The target was a beta-lactamase hydrolase domain-containing protein from Stutzerimonas nitrititolerans.

Target sequence: MDIPIVRHDDAFATTGQLCLHDLDRVVAAGFRSILCNRPDGEGGAEQPGSEALSVRAEQLGLAFAYLPIPSVDVGEDEVRAFARVLELLPKPVLAFCRTGRRSSRLHERYLADFTSYAAPRVQESAC

Starting nanobody (VHH), numbered sequentially along the chain: QVQLVESGGGLVQAGGSLRLSCAASGNIRSLVVMGWYRQTPGSQRELVATIPRYRGGEAGNTNYVDSVKGRFTISGDNAKNTVYLQMSSLKPEDTAVYYCNLENVGSGSGYSDDYWGQGTQVTVSS

The predicted pose of the binder on its target:
């Protein structure tokens, strides 16, 4: 199955729901980690469980983390948890939810809150 | 619930070596941070070393307190859910109770849990 991957930077990319057979392609694309942002059970019986994906990731040498995000309206605590998880995971990380929108929003909020681009720019670094 | 069992402490002369072990069992998540802390009487617990651990991939970045860099090495054994602290070039100021810690990171309920071992005594004589 061809699932579009959106690269946000050198360390982080997003995609839609991964199935067990997609993980071989995730390895082939050079990712070191998978971050599951889709709550288990959200898509019913057809949704692969995060634990099953975690077991398959282990077999392939991929790191795996589960951080469920129920909506695109991400809160401060969820952004802090994401920052902690992203700090710990080997890069590059491929995150997913149903369509990738929640994972992308989470990363957008992380960049705004934790990489100092949220502060007004009063001076530029020399280059 | 997570249970941590430390071993490997004891009495050693300055300049000597010890290897501490911490075996984890119970409901361990796919991403955890394990580590060692130490405490002397009258002081708060001090971070010694941490290592992220996850089901696949290479080991994550280790962290050490400055006073042990170059002398202590933290490592893990994924198959046994065990971490080790190899302590070399031991000094009398390394004398402390050493505690293992495990943080379950990221969960379906959206919180992290910390678990602690009961500690193992390390005594370094001059």
């Amino acid at each position: 199955m061809d699932i579009p991957i959106v690269r946000h930077d050198d360390a982080f990319a997003t995609t839609g729901q991964l199935c067990l057979h997609d993980l071989d392609r995730v390895v082939a694309a050079g990712f070191r980690s998978i971050l599951c942002n889709r709550p288990d059970g959200e898509g019913g019986a057809e949704q692969p469980g995060s634990e099953a994906l975690s077991v398959r990731a282990e077999q392939l040498g991929l790191a795996f983390a589960y951080l469920p995000i129920p909506s695109v309206d991400v809160g401060e605590d969820e952004v802090r948890a994401f920052a902690r998880v992203l700090e710990l995971l080997p890069k590059p990380v491929l995150a997913f939810c149903r369509t990738g929108r929640r994972s992308s929003r989470l990363h957008e909020r992380y960049l705004a809150d934790f990489t100092s681009y949220a502060a007004p720019r009063v001076q530029e670094s020399a280059c | 619930q997570v249970q941590l069992v430390e071993s490997g402490g004891g009495l050693v002369q300055a300049g000597g070596s010890l290897r501490l072990s911490c075996a984890a069992s119970g409901n361990i998540r796919s991403l955890v941070v394990m580590g060692w802390y130490r405490q002397t009487p009258g002081s708060q617990r001090e971070l010694v070393a941490t290592i992220p651990r996850y089901r696949g991939g290479e080991a994550g970045n280790t962290n050490y307190v400055d006073s042990v860099k170059g002398r202590f090495t933290i490592s893990g054994d994924n198959a046994k859910n065990t971490v080790y602290l190899q302590m070399s070039s031991l000094k009398p100021e390394d004398t402390a109770v050493y505690y293992c810690n495990l943080e379950n990171v990221g969960s379906g309920s959206g919180y992290s849990d910390d678990y602690w071992g009961q500690g193992t005594q390390v005594t370094v004589s001059s």

All structures and binding outcomes described here were computed, and none was measured.

The first candidate combined G57L in CDR2 with V105I in CDR3 and was likely, relative to the starting design, to benefit binding. Gly57 had formed a backbone hydrogen bond with target Gly61, whereas Leu57 laid its side chain against Gly61 and Ala63. Ile105 met target Leu88, as valine had. Elsewhere, binder Tyr111 gained contact with target Leu67, Glu78 and Ala81, while binder Leu31 left target Val85 and binder Glu58 lost its salt bridge to target Arg32. Added nonpolar packing may have outweighed these losses. Both substitutions were carried forward.

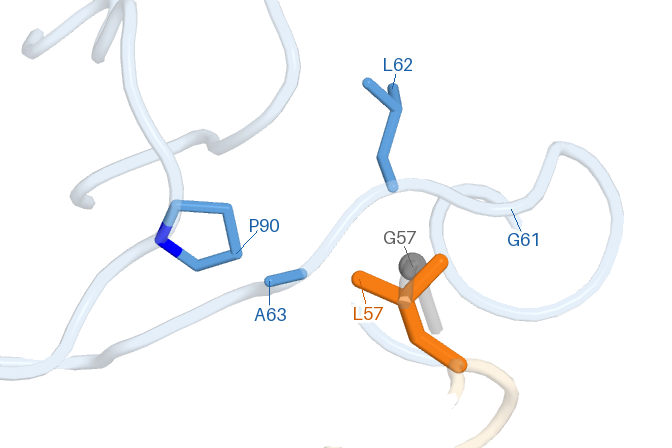
G57L near target Gly61, Leu62, Ala63 and Pro90, with the old side chain in gray, the new one in orange and target residues in blue. Each close-up shows one of several predicted models, with close polar atoms joined by dashes; the discussion ignores those that don't recur across predictions.

P52S and G56S, both in CDR2, were predicted to be far worse than the best design so far. Pro52 had rested on target Leu88, and Gly56 had only grazed target Glu58. The candidate could not be placed reliably on the target. Serine may have been a poor partner for leucine, or the pair may have reshaped the loop.

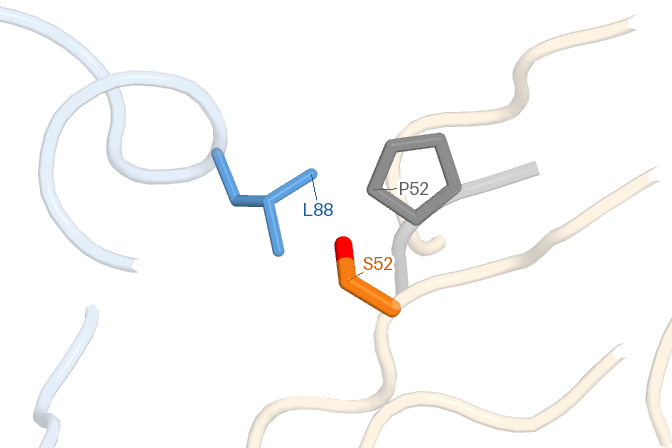
P52S beside target Leu88.

With Y54M in CDR2 and Y111K in CDR3, binding was expected to be much weaker than that of the best design so far. Tyr54 had covered target Ala63 and Pro90 and hydrogen-bonded to the Leu88 backbone; methionine, lacking both ring and hydroxyl, lay against Leu88 and Leu89 instead. Lys111 kept none of the tyrosine's packing on target Leu67, Glu78 and Ala81. Neighboring contacts also shifted, and a new salt bridge from binder Arg55 to target Glu58 evidently did not make up for the loss of the rings.

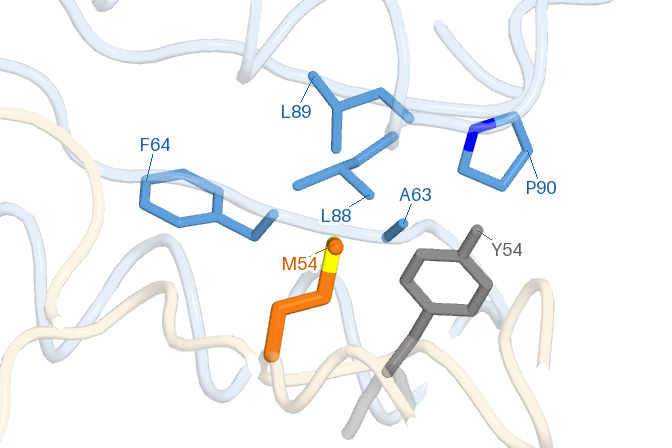
Y54M among target Ala63, Phe64, Leu88, Leu89 and Pro90.

G56R with I105L was likely detrimental to binding relative to the best design so far. Arg56 turned the glycine's glancing contact with target Glu58 into packing and a salt bridge. Leu105, however, only brushed target Arg84, Val85 and Leu88, whereas isoleucine had packed on Leu88. The new charge pair may have come at the cost of fit elsewhere, but neither substitution could be blamed alone.

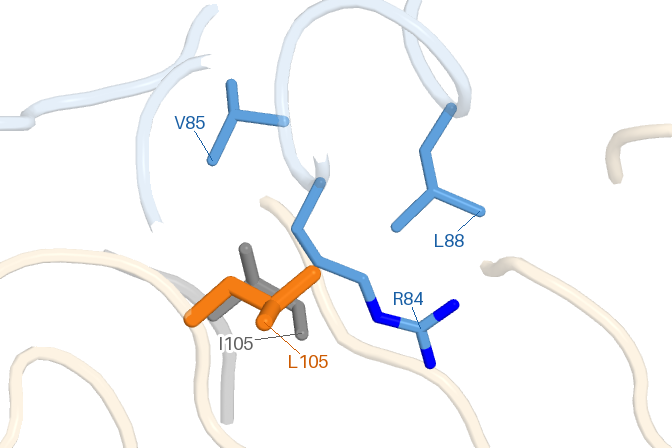
I105L near target Arg84, Val85 and Leu88.

The candidate carrying V32Y in CDR1 and S107G in CDR3 was computed to be better than the best design so far. Neither valine nor tyrosine at binder position 32 made lasting contact with the target. Ser107 had leaned on target Tyr66, and Gly107 formed a backbone-to-backbone hydrogen bond with it. Removing the side chain plausibly let the loop approach this target strand, although an indirect effect of Tyr32 remained possible. Both substitutions were kept.

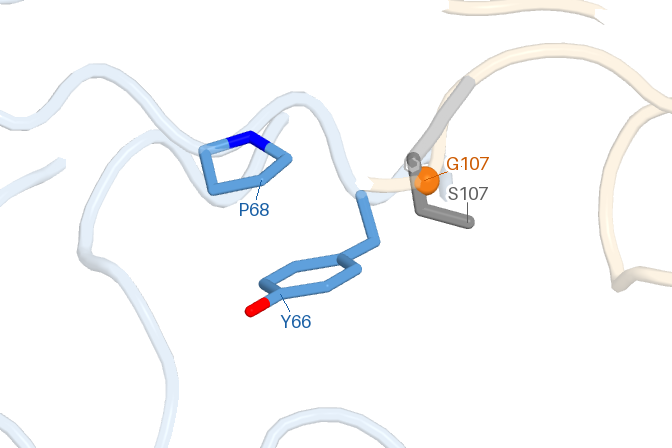
S107G beside target Tyr66 and Pro68.

For L31W in CDR1 with R55G in CDR2, the expectation was far weaker binding than for the best design so far. Leu31 had occupied a nonpolar patch formed by target Ala65, Leu88 and Leu89. Arg55 had formed salt bridges with target Glu51 and Glu58 and a hydrogen bond with Ser54, all on one helix. No dependable binding mode emerged. Tryptophan may have been too large for the patch, and glycine could replace none of the arginine's side-chain interactions.

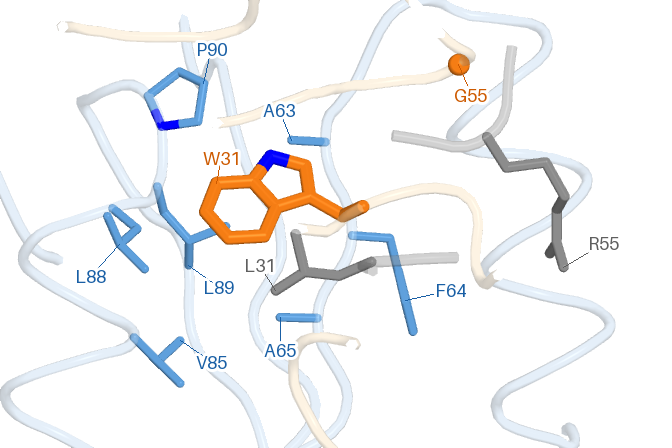
L31W and R55G with target Ala63, Phe64, Ala65, Val85, Leu88, Leu89 and Pro90.

S30R in CDR1 and E103D in CDR3 were likely to be strongly detrimental to binding relative to the best design so far. Ser30 had packed on target Phe64 and hydrogen-bonded to its backbone. Arg30 reached instead to target Glu51, Ser54, Val55 and Glu58, while binder Arg55 lost its links to Glu51 and Ser54, suggesting that the arginines competed for the same site. The shorter Asp103 retained the glutamate's salt bridge to target Arg84.

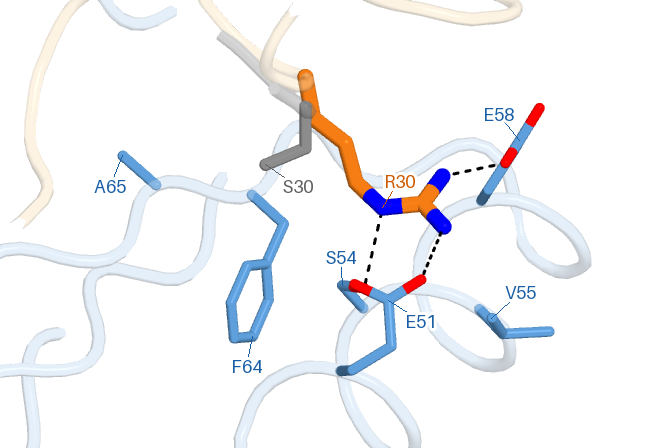
S30R among target Glu51, Ser54, Val55, Glu58, Phe64 and Ala65.

Against the best design so far, Y54D with R55I was predicted to be far worse. The candidate had no well-defined position on the target. Aspartate put a charge where the tyrosine ring had covered target Ala63 and Pro90, and isoleucine offered no charge to target Glu51 and Glu58. Either mismatch could have undermined the hold of CDR2.

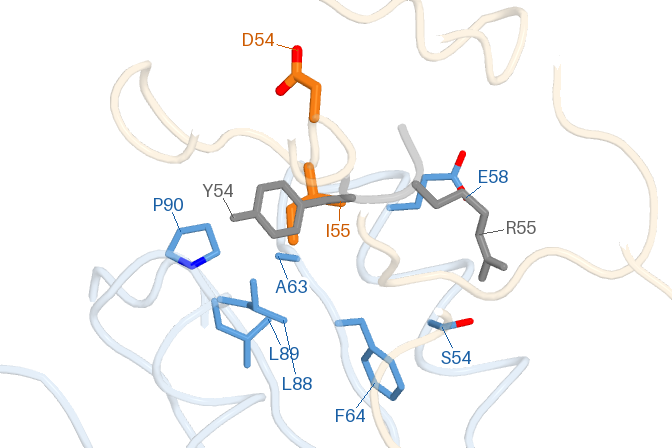
R55I and Y54D, laid onto the earlier design's pose, with target Ser54, Glu58, Ala63, Phe64, Leu88, Leu89 and Pro90.

With R53L in CDR2 and the reversion G107S, binding was expected to be weaker than that of the best design so far. Binder position 53 had no stable contact with the target as either residue. Ser107 lost the backbone hydrogen bond to target Tyr66 and only skimmed Tyr66 and Pro68. This supported an advantage of glycine over serine, although R53L might have acted indirectly.

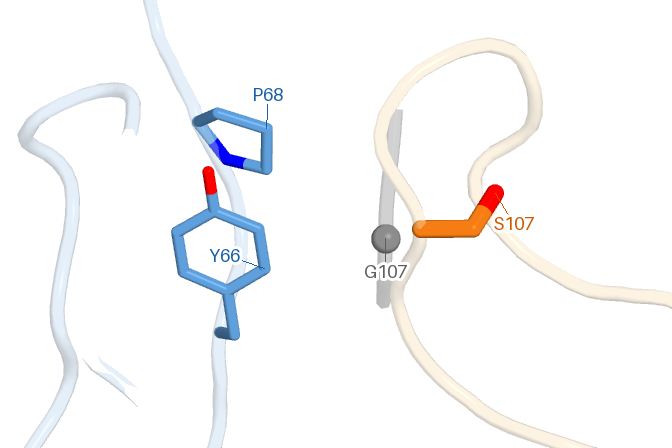
G107S beside target Tyr66 and Pro68.

S30M with R55K was likely very detrimental to binding relative to the best design so far. Met30 packed on target Glu51, Ser54 and Phe64 but lacked the serine's hydrogen bond. Lys55 kept the positive charge yet scarcely reached target Glu58, and binder Tyr111 lost a hydrogen bond to target Glu78. Charge alone seemed insufficient at position 55, where the longer arginine, with its broad guanidinium group, could span the glutamates.

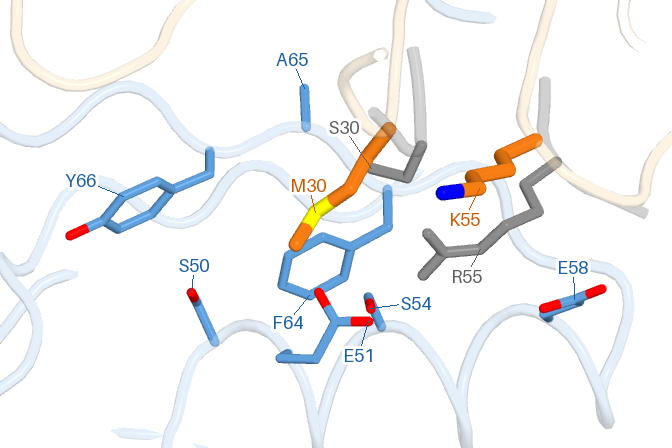
S30M and R55K with target Ser50, Glu51, Ser54, Glu58, Phe64, Ala65 and Tyr66.

P52V with I105L was computed to be better than the best design so far. Both new side chains packed on target Leu88, as their predecessors had. Binder Leu31 regained target Val85, and binder Arg55 no longer packed on target Glu58 but kept the salt bridge. A subtle reseating around Leu88 may have helped, though the contacts explained little. Since I105L had also appeared in a poorer candidate, leucine could not be credited alone. Both substitutions were carried forward.

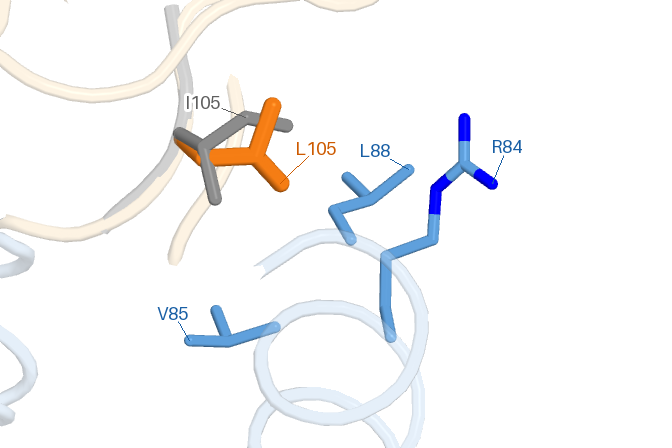
I105L with target Arg84, Val85 and Leu88.

For L31H with G107F, binding was expected to be much weaker than that of the best design so far. No reliable complex was obtained. Histidine brought a polar ring to the patch of target Ala65, Val85, Leu88 and Leu89, and phenylalanine added bulk where the glycine backbone had met target Tyr66. Either could have prevented a close fit.

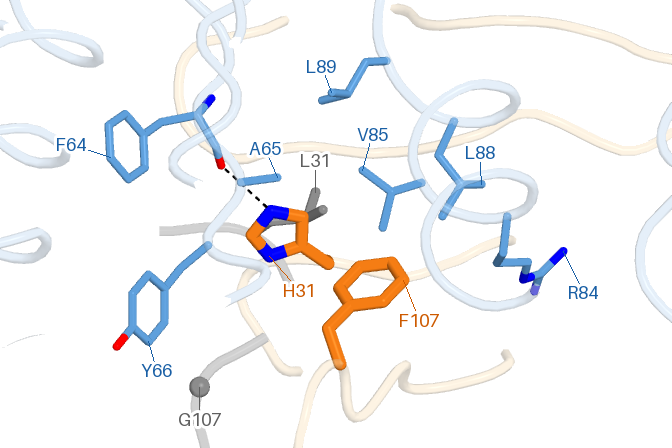
L31H and G107F with target Phe64, Ala65, Tyr66, Arg84, Val85, Leu88 and Leu89.

R55K with L57F was likely detrimental to binding relative to the best design so far. Lysine again lost the salt bridges to target Glu51 and Glu58 and the hydrogen bond to Ser54. Phe57 preserved the leucine's packing on target Gly61, Leu62 and Ala63, though not on Glu58. The missing arginine interactions seemed the likelier cause.

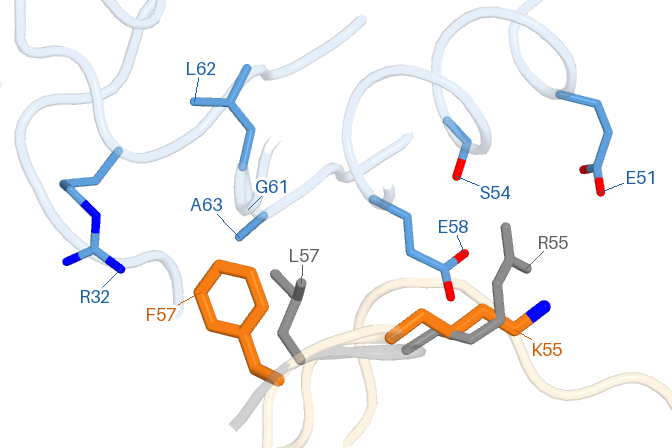
L57F and R55K with target Arg32, Glu51, Ser54, Glu58, Gly61, Leu62 and Ala63.

G56T with G107A was predicted to be about equivalent to the best design so far. Thr56 hydrogen-bonded to target Glu58, which glycine had hardly touched, and binder Arg55 packed on that glutamate again. Ala107 lost the backbone bond to target Tyr66. Gain and loss may have cancelled, or both may have been minor. Neither substitution was kept.

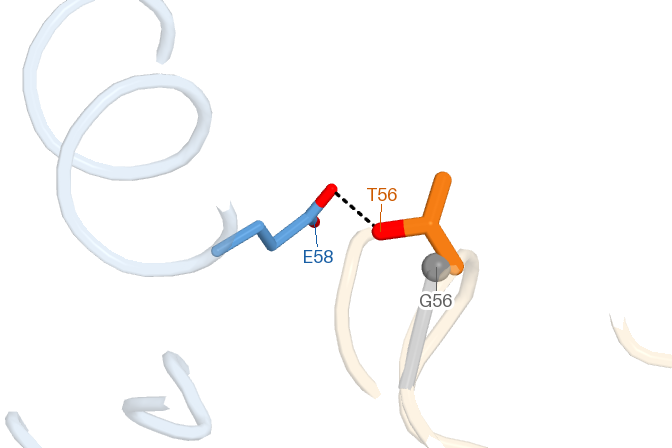
G56T beside target Glu58.

With S30L and Y111W, binding was expected to be weaker than that of the best design so far. Leu30 kept the serine's packing on target Phe64 and extended to target Ser54. Trp111 still covered target Leu67, Glu78 and Ala81, but lost the tyrosine's packing on Pro68 and its hydrogen bonds to the Pro68 backbone and Glu78. The larger ring apparently could not stand in for tyrosine, although Leu30 may also have contributed.

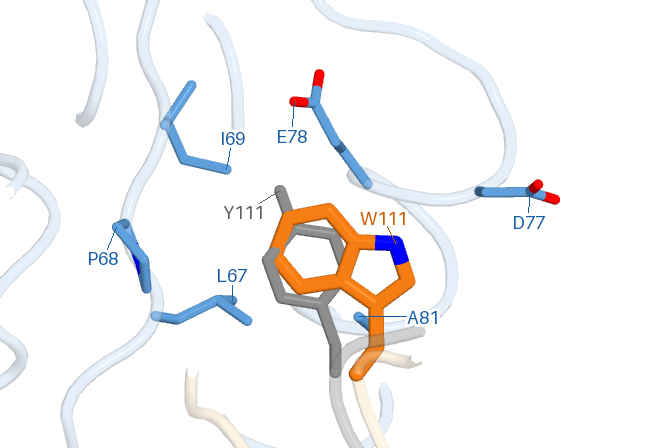
Y111W among target Leu67, Pro68, Ile69, Asp77, Glu78 and Ala81.

The best design overall carried V32Y, P52V, G57L, V105L and S107G. It was predicted to bind far better than the starting nanobody, and its interface was modelled with confidence.

Final sequence: QVQLVESGGGLVQAGGSLRLSCAASGNIRSLYVMGWYRQTPGSQRELVATIVRYRGLEAGNTNYVDSVKGRFTISGDNAKNTVYLQMSSLKPEDTAVYYCNLENLGGGSGYSDDYWGQGTQVTVSS

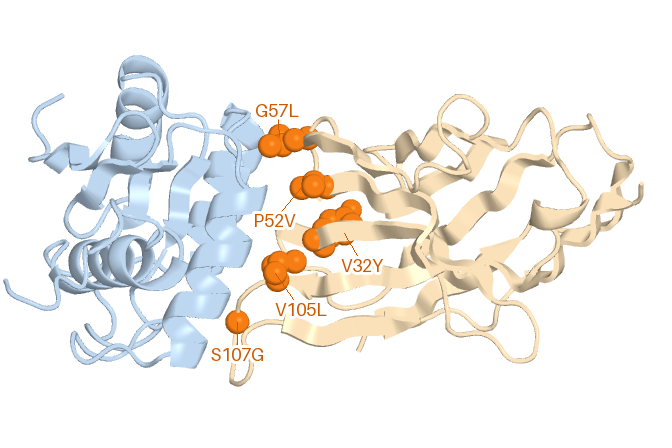
The final complex, with the target in pale blue, the binder in pale orange and side chains that differ from the start as orange spheres.

Although substitutions were only tested in pairs, the predictions favored aliphatic side chains around target Leu88, supplied by binder Leu31, Val33, Val52 and Leu105, with Leu57 covering target Gly61 to Ala63. They favored tyrosine at binder positions 54 and 111, where it combined ring packing with hydrogen bonds to the target's Leu88 backbone and to its Pro68 backbone and Glu78, respectively. Arginine at binder position 55 suited target Glu51, Ser54 and Glu58, while an acidic residue at 103 paired with target Arg84. Small residues suited the target strand, with binder Ser30 against Phe64 and Gly107 against Tyr66, although alanine at 107 was tolerated alongside Thr56.

The predictions disfavored candidates that enlarged binder position 30, put a bulky or polar ring at 31, serine at 52, or serine or phenylalanine at 107. They also disfavored every candidate that replaced Tyr54, Tyr111 or Arg55, even when lysine preserved the arginine's charge.